The target is a TetR/AcrR family transcriptional regulator from Eubacteriales, possibly a single domain of it.

Target sequence: MIKKTFYNLPYEKRKRITDAIIKEFMERPNEKVSINRIIKTAEISRGSFYQYFDDKVDLIEIITKTMFDQSSSKAKEILKLSCGDLFAMYIKMFDYFGNYSSQKQTMKIMRNIVDSFKANDDLVSEYLKNRFNMALTNNEIYTMVDRQNLKFQDNDSVKCLIEILTQVLKNAIFDVFVAGSDREEVRFRLIKKIDIIKQGAVK

Starting nanobody (VHH), numbered sequentially along the chain: QVQLQESGGGLVQAGGSLRLSCAASGSILSFRLIGWYRQAPGKQRELVAVISPRQTNYADSVKGRFTISRDNAKNTVYLQMDSLRPEDTAVYYCNAWKNGKKIKEYWGQGTQVTVSS

The predicted pose of the binder on its target:
């Protein structure tokens, strides 16, 4: 768990430490990340580092927090701008991740996350699975869904629909970034899968 | 198959106005969502404005300056862009969705908007 001593730091020092962590994970696969390079880049002592962080999951949280918070915020924005169309939101989120992946920094961060899954690092893998699911299935999104054309109106059914669509989106993203599948072909298949789900969920 | 054609882009000084048009080859009443995206050089494509049968929505960056509207008889959607800023410089794309039993998505080819200081 990231400790309160880190969050109590002045913004500039907190940013410097965060930037050093991001840089290290961006440049190296997870198993080759060096705390020594991080503390040198951040200009802090090793003792100070352990006052802020317990383990590698805390560091992964730092590098991914902005990405997951941005993804959750983007999902809310897209859902609002799509007039509550949940299905349109998930296709537009796939496009957002694709455009996000065209940036050098974003690609390196996503590569390191994928390599963590391949390496079967249980702590990092479990954190990333949970965080990704939480980013798109939080309680606020279900309140923004247009239910007019859905077969069901209760919150639990809408949350389940969100969970299903999130798994489909997660698999599509991994097909592009892990399996190296063609983005346009994956997008076409994503739409087909969503169309099948809609037959069960839409009046 | 519906085709979308944008027009009305061009060069304008900061503070000026432009009106973009998106003409559809078929009825725009059949779309659940019609809207505008923009993409500046080196930036992600972003949703700017959307119109549905019941409402309009705007990205925060253009709220109060841009207005989306539709003319159902002409099968055309408009983006009135007022108080333009250099950061509004982008290629603007029309996008439309049919979202009944099956999703169908349509894109225009884009029109360049350049705002000089």

All structures and changes in binding described here are computed predictions, and none has been confirmed by measurement.

Step 1. Would A59E, in the binder's CDR2, move predicted binding forward or backward?

Result: Forward, and the variant becomes the working design. A59 only grazes target L81, and E59 has no steady partner, but the whole binder shifts. Binder L33 trades target C83 for L81 and K92, while binder R32 gains target S82 and loses its salt bridge to target D146. The benefit may come from this reseating, since the glutamate's own contacts do not explain it.

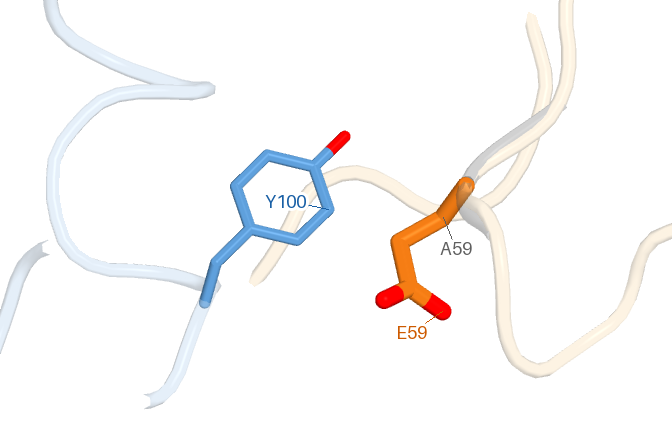
A59E near target Y100, with the old binder laid onto the new pose; the old side chain is gray, the new one orange and target residues blue. Here and below, any dashes link polar atoms that lie close in one sampled model; the description keeps to bonds found in a majority of the models.

Step 2. Would Y58Q, next door in CDR2, help or hurt the modelled interaction?

Result: Help, so Y58Q is carried forward alongside A59E. The tyrosine just brushes target K74, and the glutamine makes no lasting contact. Elsewhere, binder K63 gains a salt bridge to target E77 but also nears the like-charged K74, and binder V50, S52 and Q55 lose their packing against target L81. These mixed changes offer no clear reason for the gain.

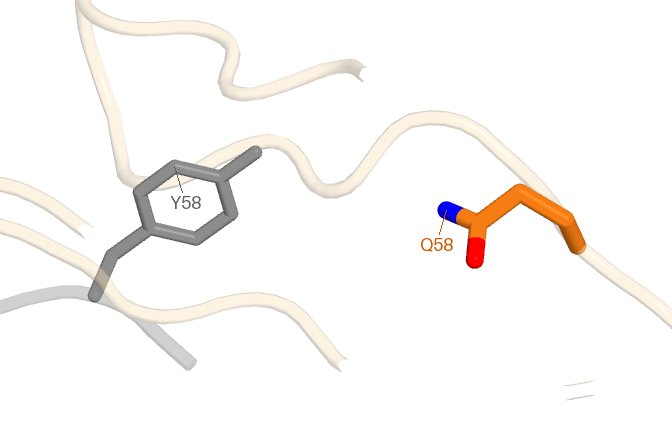
Y58Q, with the old binder laid onto the new pose and no target residue close enough to draw.

Step 3. What happens to predicted affinity when W97L is introduced into CDR3?

Result: It rises, and the working design is now A59E+Y58Q+W97L. The tryptophan lies against target A88 and I91 and hydrogen-bonds to D85. Leucine gives up that bond but keeps both nonpolar contacts. In the framework, the backbones of binder R45 and L47 gain hydrogen bonds to target R183 and N99, respectively. A smaller hydrophobic side chain may cover this helical patch adequately while letting the framework settle against the target.

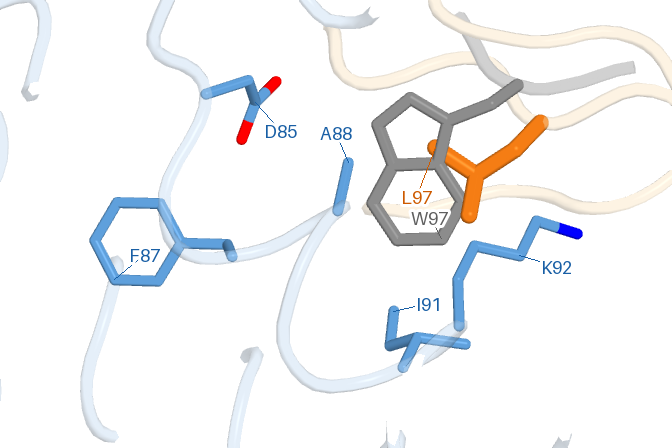
W97L with target D85, F87, A88, I91 and K92.

Step 4. Is N99S, in the binder's CDR3, expected to enhance or reduce affinity?

Result: Neither, and N99 stays. The asparagine hydrogen-bonds to target D85 and K198 and rests against K198. Serine loses that packing but keeps both bonds and adds one from its backbone to K198. Either small polar residue appears able to link these two charged side chains.

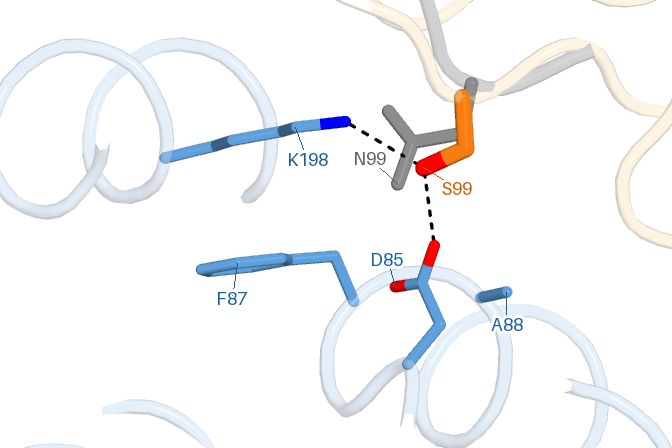
N99S with target D85, F87, A88 and K198.

Step 5. Compare the CDR2 variant V50E with the working design: which is predicted to bind more tightly?

Result: The working design, so V50 is kept. Valine makes only glancing contact with target L81. Glutamate packs against L81 and K92 and forms a salt bridge with K92, which looks attractive. However, a carboxylate beside a leucine may pay more for shedding water than the bridge returns, especially as K92 already has hydrogen-bond partners in binder Y37 and N95.

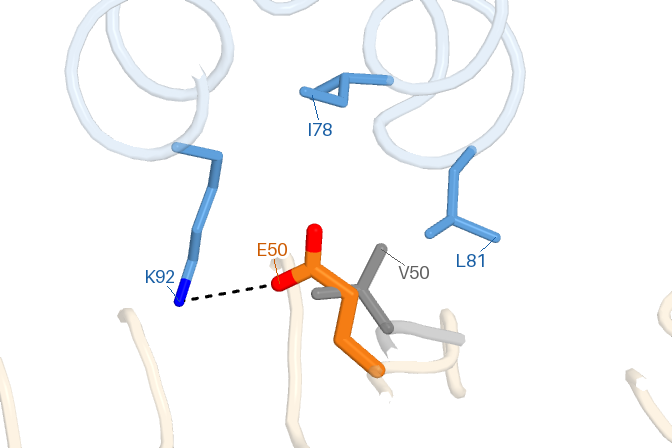
V50E with target I78, L81 and K92.

Step 6. Going by the predictions, should the CDR3 substitution I103R go into an affinity-maturation round?

Result: No; it seems to undermine binding severely. I103 nestles against target I91, I194, D195 and K198, and its backbone hydrogen-bonds to D195. With arginine the binder shifts, and a salt bridge to target D122 replaces all of these contacts. Binder N99 also loses its bonds to target D85 and K198. The isoleucine probably acts as a hydrophobic anchor for CDR3, in a site ill suited to a long, charged side chain.

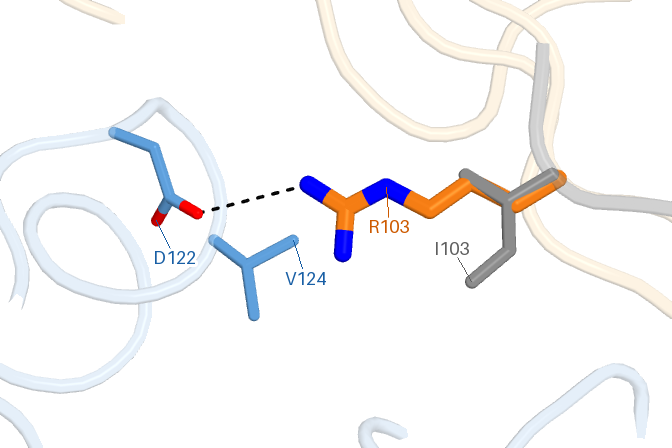
I103R with target D122 and V124, the old binder laid onto the new pose.

Step 7. Would G100D, in CDR3, be an advance or a setback for predicted binding?

Result: More like standing still, and G100 remains. Glycine and aspartate both hydrogen-bond to target K198 through the backbone. The new carboxylate forms no salt bridge with that lysine, so the contact that is kept does not depend on the side chain.

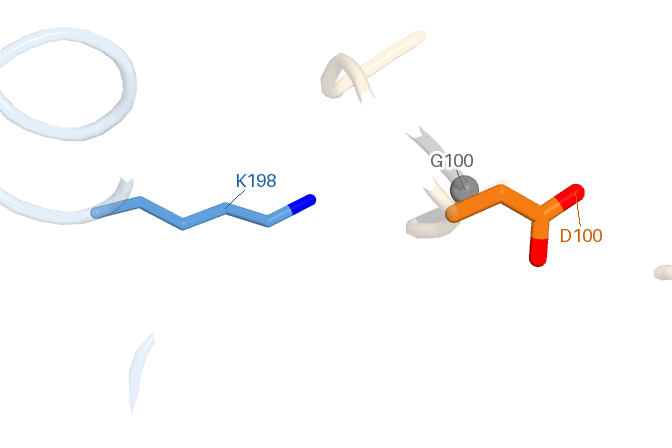
G100D with target K198.

Step 8. Would L33Y, in CDR1, help or hurt the modelled interaction with the target?

Result: Hurt, and it is dropped. L33 fits against target L81, S82 and K92. Tyrosine keeps these, reaches I78, A88 and M89, and hydrogen-bonds to S82 and the backbone of I78. Meanwhile binder I103 loses its contact with target K198. The ring may be too bulky to fit without disturbing the rest of the interface, so touching more residues need not be an advantage.

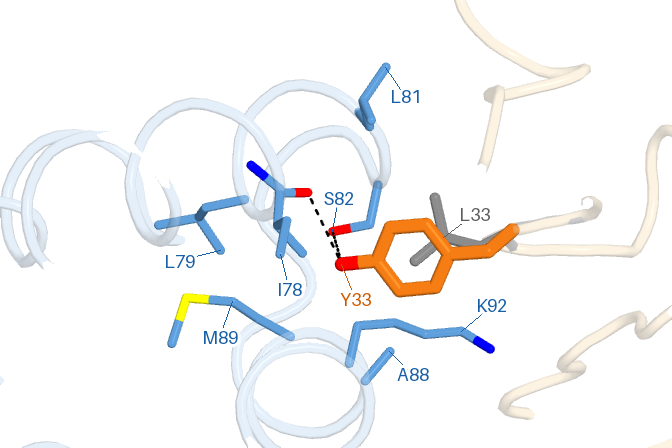
L33Y with target I78, L79, L81, S82, A88, M89 and K92.

Step 9. What does the model say happens to affinity when L33N is introduced at the same position?

Result: It falls sharply, and L33 stays. Asparagine touches and hydrogen-bonds to target S82 but loses leucine's contacts with L81 and K92. Binder R32 recovers its salt bridge to target D146, while binder R45 loses its backbone bond to target R183. Asparagine is close to leucine in size, which suggests that the site needs nonpolar character as well as a suitable volume.

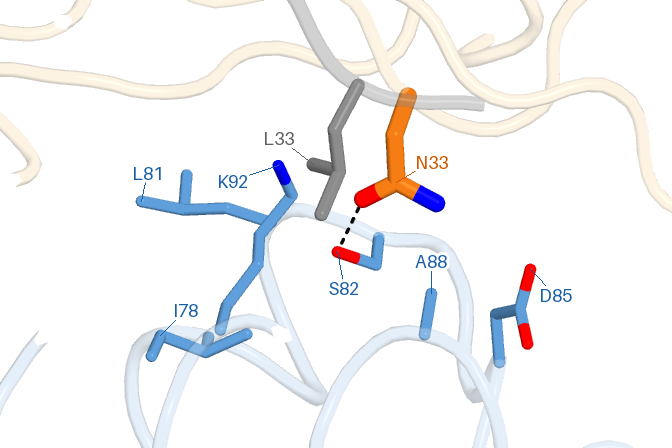
L33N with target I78, L81, S82, D85, A88 and K92.

Step 10. Is K104S, in CDR3, expected to raise or lower affinity?

Result: It is expected to do neither, and is not adopted. Neither lysine nor serine holds a steady contact with the target. Although the position directly follows binder I103, its length and charge seem to contribute little.

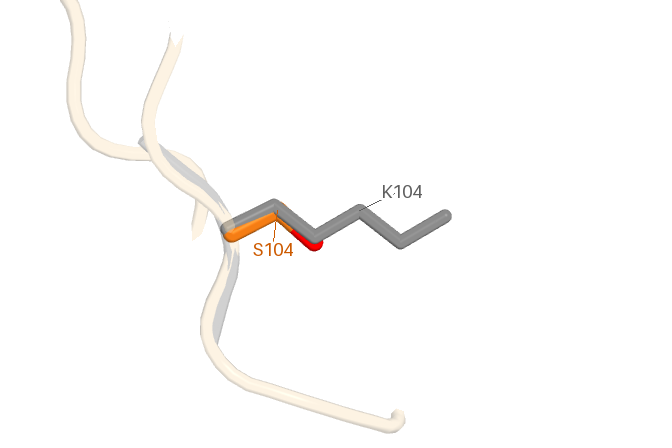
K104S, with no target residue near enough to show.

Step 11. Between the CDR3 variant K102R and the working design, which binds more tightly in the model?

Result: Neither; they look equivalent, so K102 is retained. Lysine only skims target D195 and K198, whereas arginine forms a salt bridge with D195 and leans on Q199. If this spot is exposed, competition from water could explain why the new ion pair brings no evident gain.

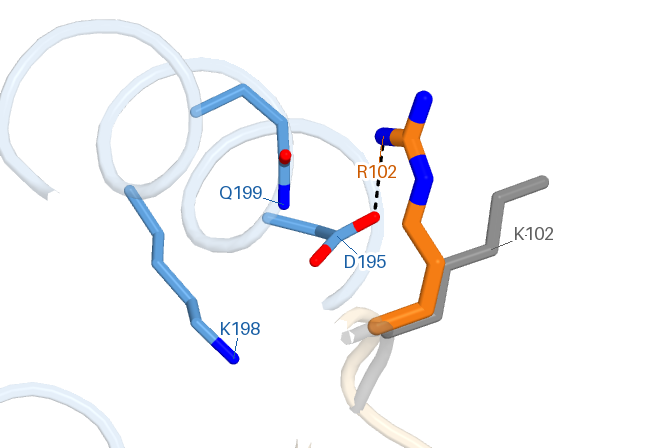
K102R with target D195, K198 and Q199.

Step 12. Do the predictions support taking R32K, in CDR1, into affinity maturation?

Result: It is optional, as binding seems unaffected, and the working design keeps R32. Both side chains lie against target S82 and D85 and form a salt bridge with D85. A positive charge on a long, flexible arm appears sufficient, with no special need for arginine's guanidinium group.

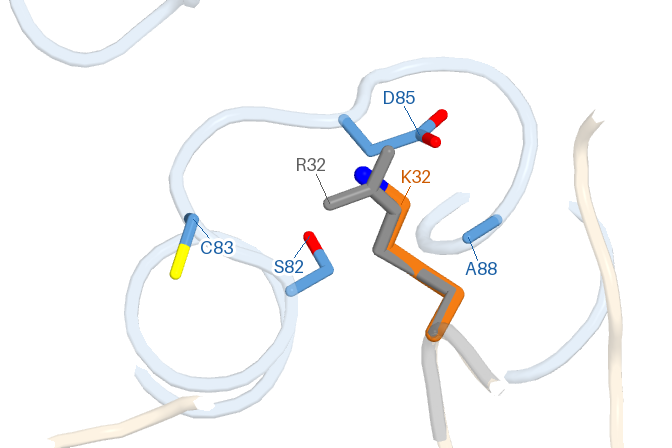
R32K with target S82, C83, D85 and A88.

Step 13. Would K102Y take the binder's predicted affinity forward or backward?

Result: It stays about level, and the substitution is set aside. Tyrosine replaces lysine's faint contacts with packing against target D195 and Q199. Lysine, arginine and an uncharged aromatic all fare alike, suggesting that this CDR3 position is permissive and needs no positive charge.

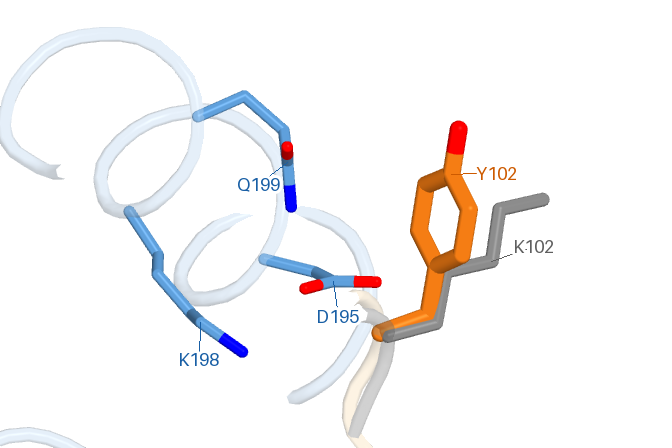
K102Y with target D195, K198 and Q199.

Step 14. Is V50M, in CDR2, predicted to help or hurt?

Result: Neither, really, and V50 stays. Methionine exchanges valine's light touch on target L81 for packing against I78 and K92. Both methionine and glutamate reach K92, but only glutamate is penalized. That points to charge, more than length, as the likely problem at this position.

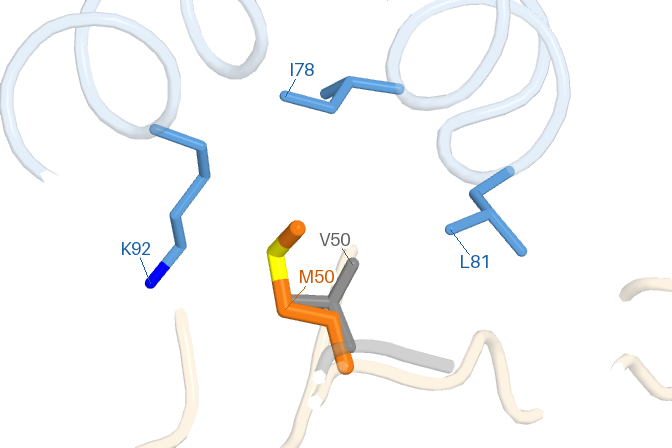
V50M with target I78, L81 and K92.

Step 15. How does computed affinity respond when E105S is introduced into CDR3?

Result: It drops steeply, so E105 is kept. The glutamate forms a salt bridge with target R187. Serine, short and uncharged, finds no steady partner, and the binder adopts a different pose. Unlike the bridges added at binder positions 50 and 102, this one appears to help set the binder's orientation.

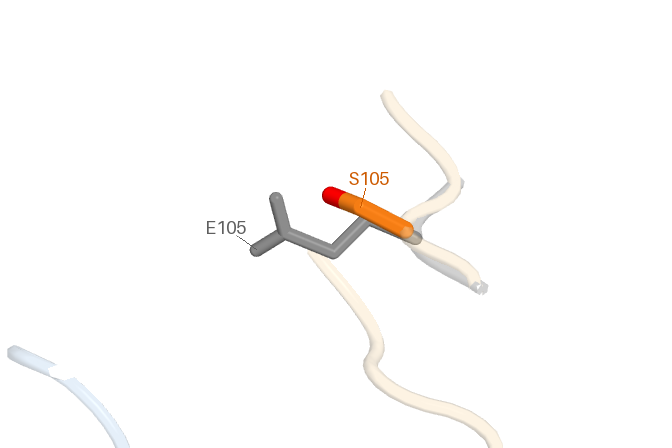
E105S, with the old binder laid onto the new pose and no target residue within drawing range.

Step 16. Is L33F, in CDR1, expected to be affinity-enhancing or affinity-reducing?

Result: Reducing, and it is not carried forward. Phenylalanine retains leucine's contacts with target L81, S82 and K92 and adds A88, which binder R32 now touches too. The contacts reveal no obvious defect. Since phenylalanine and tyrosine both fall short, the ring is a likelier cause than tyrosine's hydroxyl. With the asparagine result, this suggests a site that prefers a medium-sized aliphatic residue.

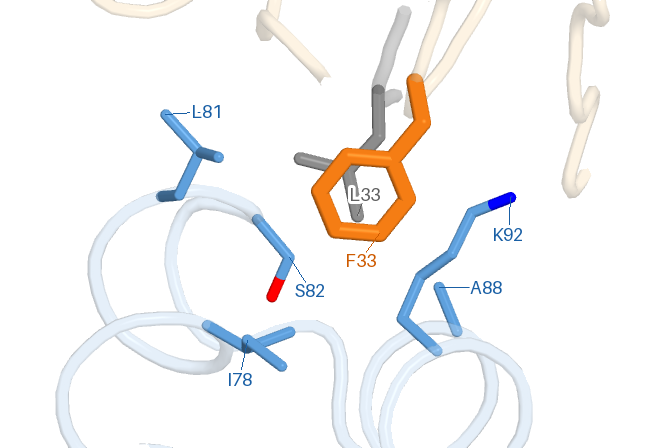
L33F with target I78, L81, S82, A88 and K92.

Step 17. Set the CDR3 variant K104R beside the working design: which has the tighter predicted binding?

Result: They look the same, and K104 remains. Arginine, like lysine and serine, makes no persistent contact with the target, consistent with a side chain that lies outside the interface.

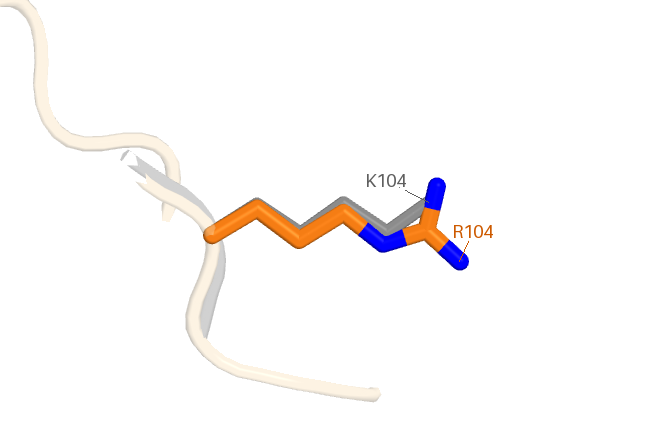
K104R, with no target residue close enough to appear.

The best design overall is A59E+Y58Q+W97L. It is predicted to bind far better than the starting nanobody, and its interface is modelled with confidence.

Final sequence: QVQLQESGGGLVQAGGSLRLSCAASGSILSFRLIGWYRQAPGKQRELVAVISPRQTNQEDSVKGRFTISRDNAKNTVYLQMDSLRPEDTAVYYCNALKNGKKIKEYWGQGTQVTVSS

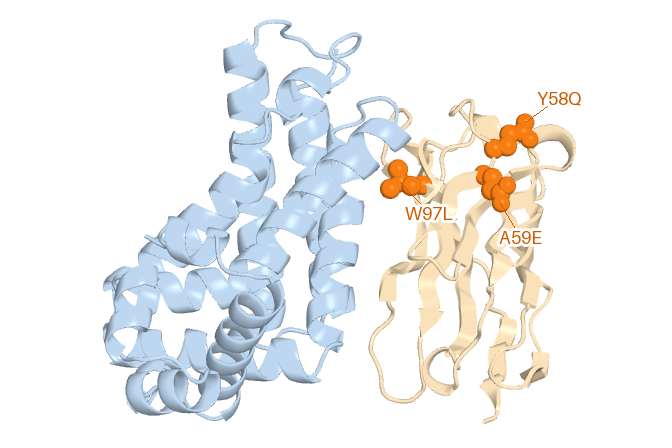
The final complex, with the target pale blue, the binder pale orange and the side chains changed by A59E+Y58Q+W97L as orange spheres.

Against this target, the predictions favor medium-sized aliphatic side chains at three binder positions: L33 against target L81, S82 and K92; L97 against target A88 and I91; and I103 against target I91, I194 and the neighboring D195 and K198. They also favor keeping binder E105 paired with target R187.

Around these, the modelled interface uses arginine or lysine at binder position 32 for target D85, and asparagine or serine at binder position 99 to link target D85 and K198. Binder Y37, R45, L47 and N95 supply further hydrogen bonds, though they were not varied. Q58 and E59 are favored too, apparently through indirect effects. Binder positions 100, 102 and 104 tolerate the substitutions tried without benefiting, and position 50 accepts valine or methionine.

The predictions argue against aromatic rings or asparagine at binder position 33, a return to tryptophan at 97, glutamate at 50, arginine at 103 and serine at 105. They favor preserving the hydrophobic fit and the existing bridge to target R187 over adding contacts for their own sake.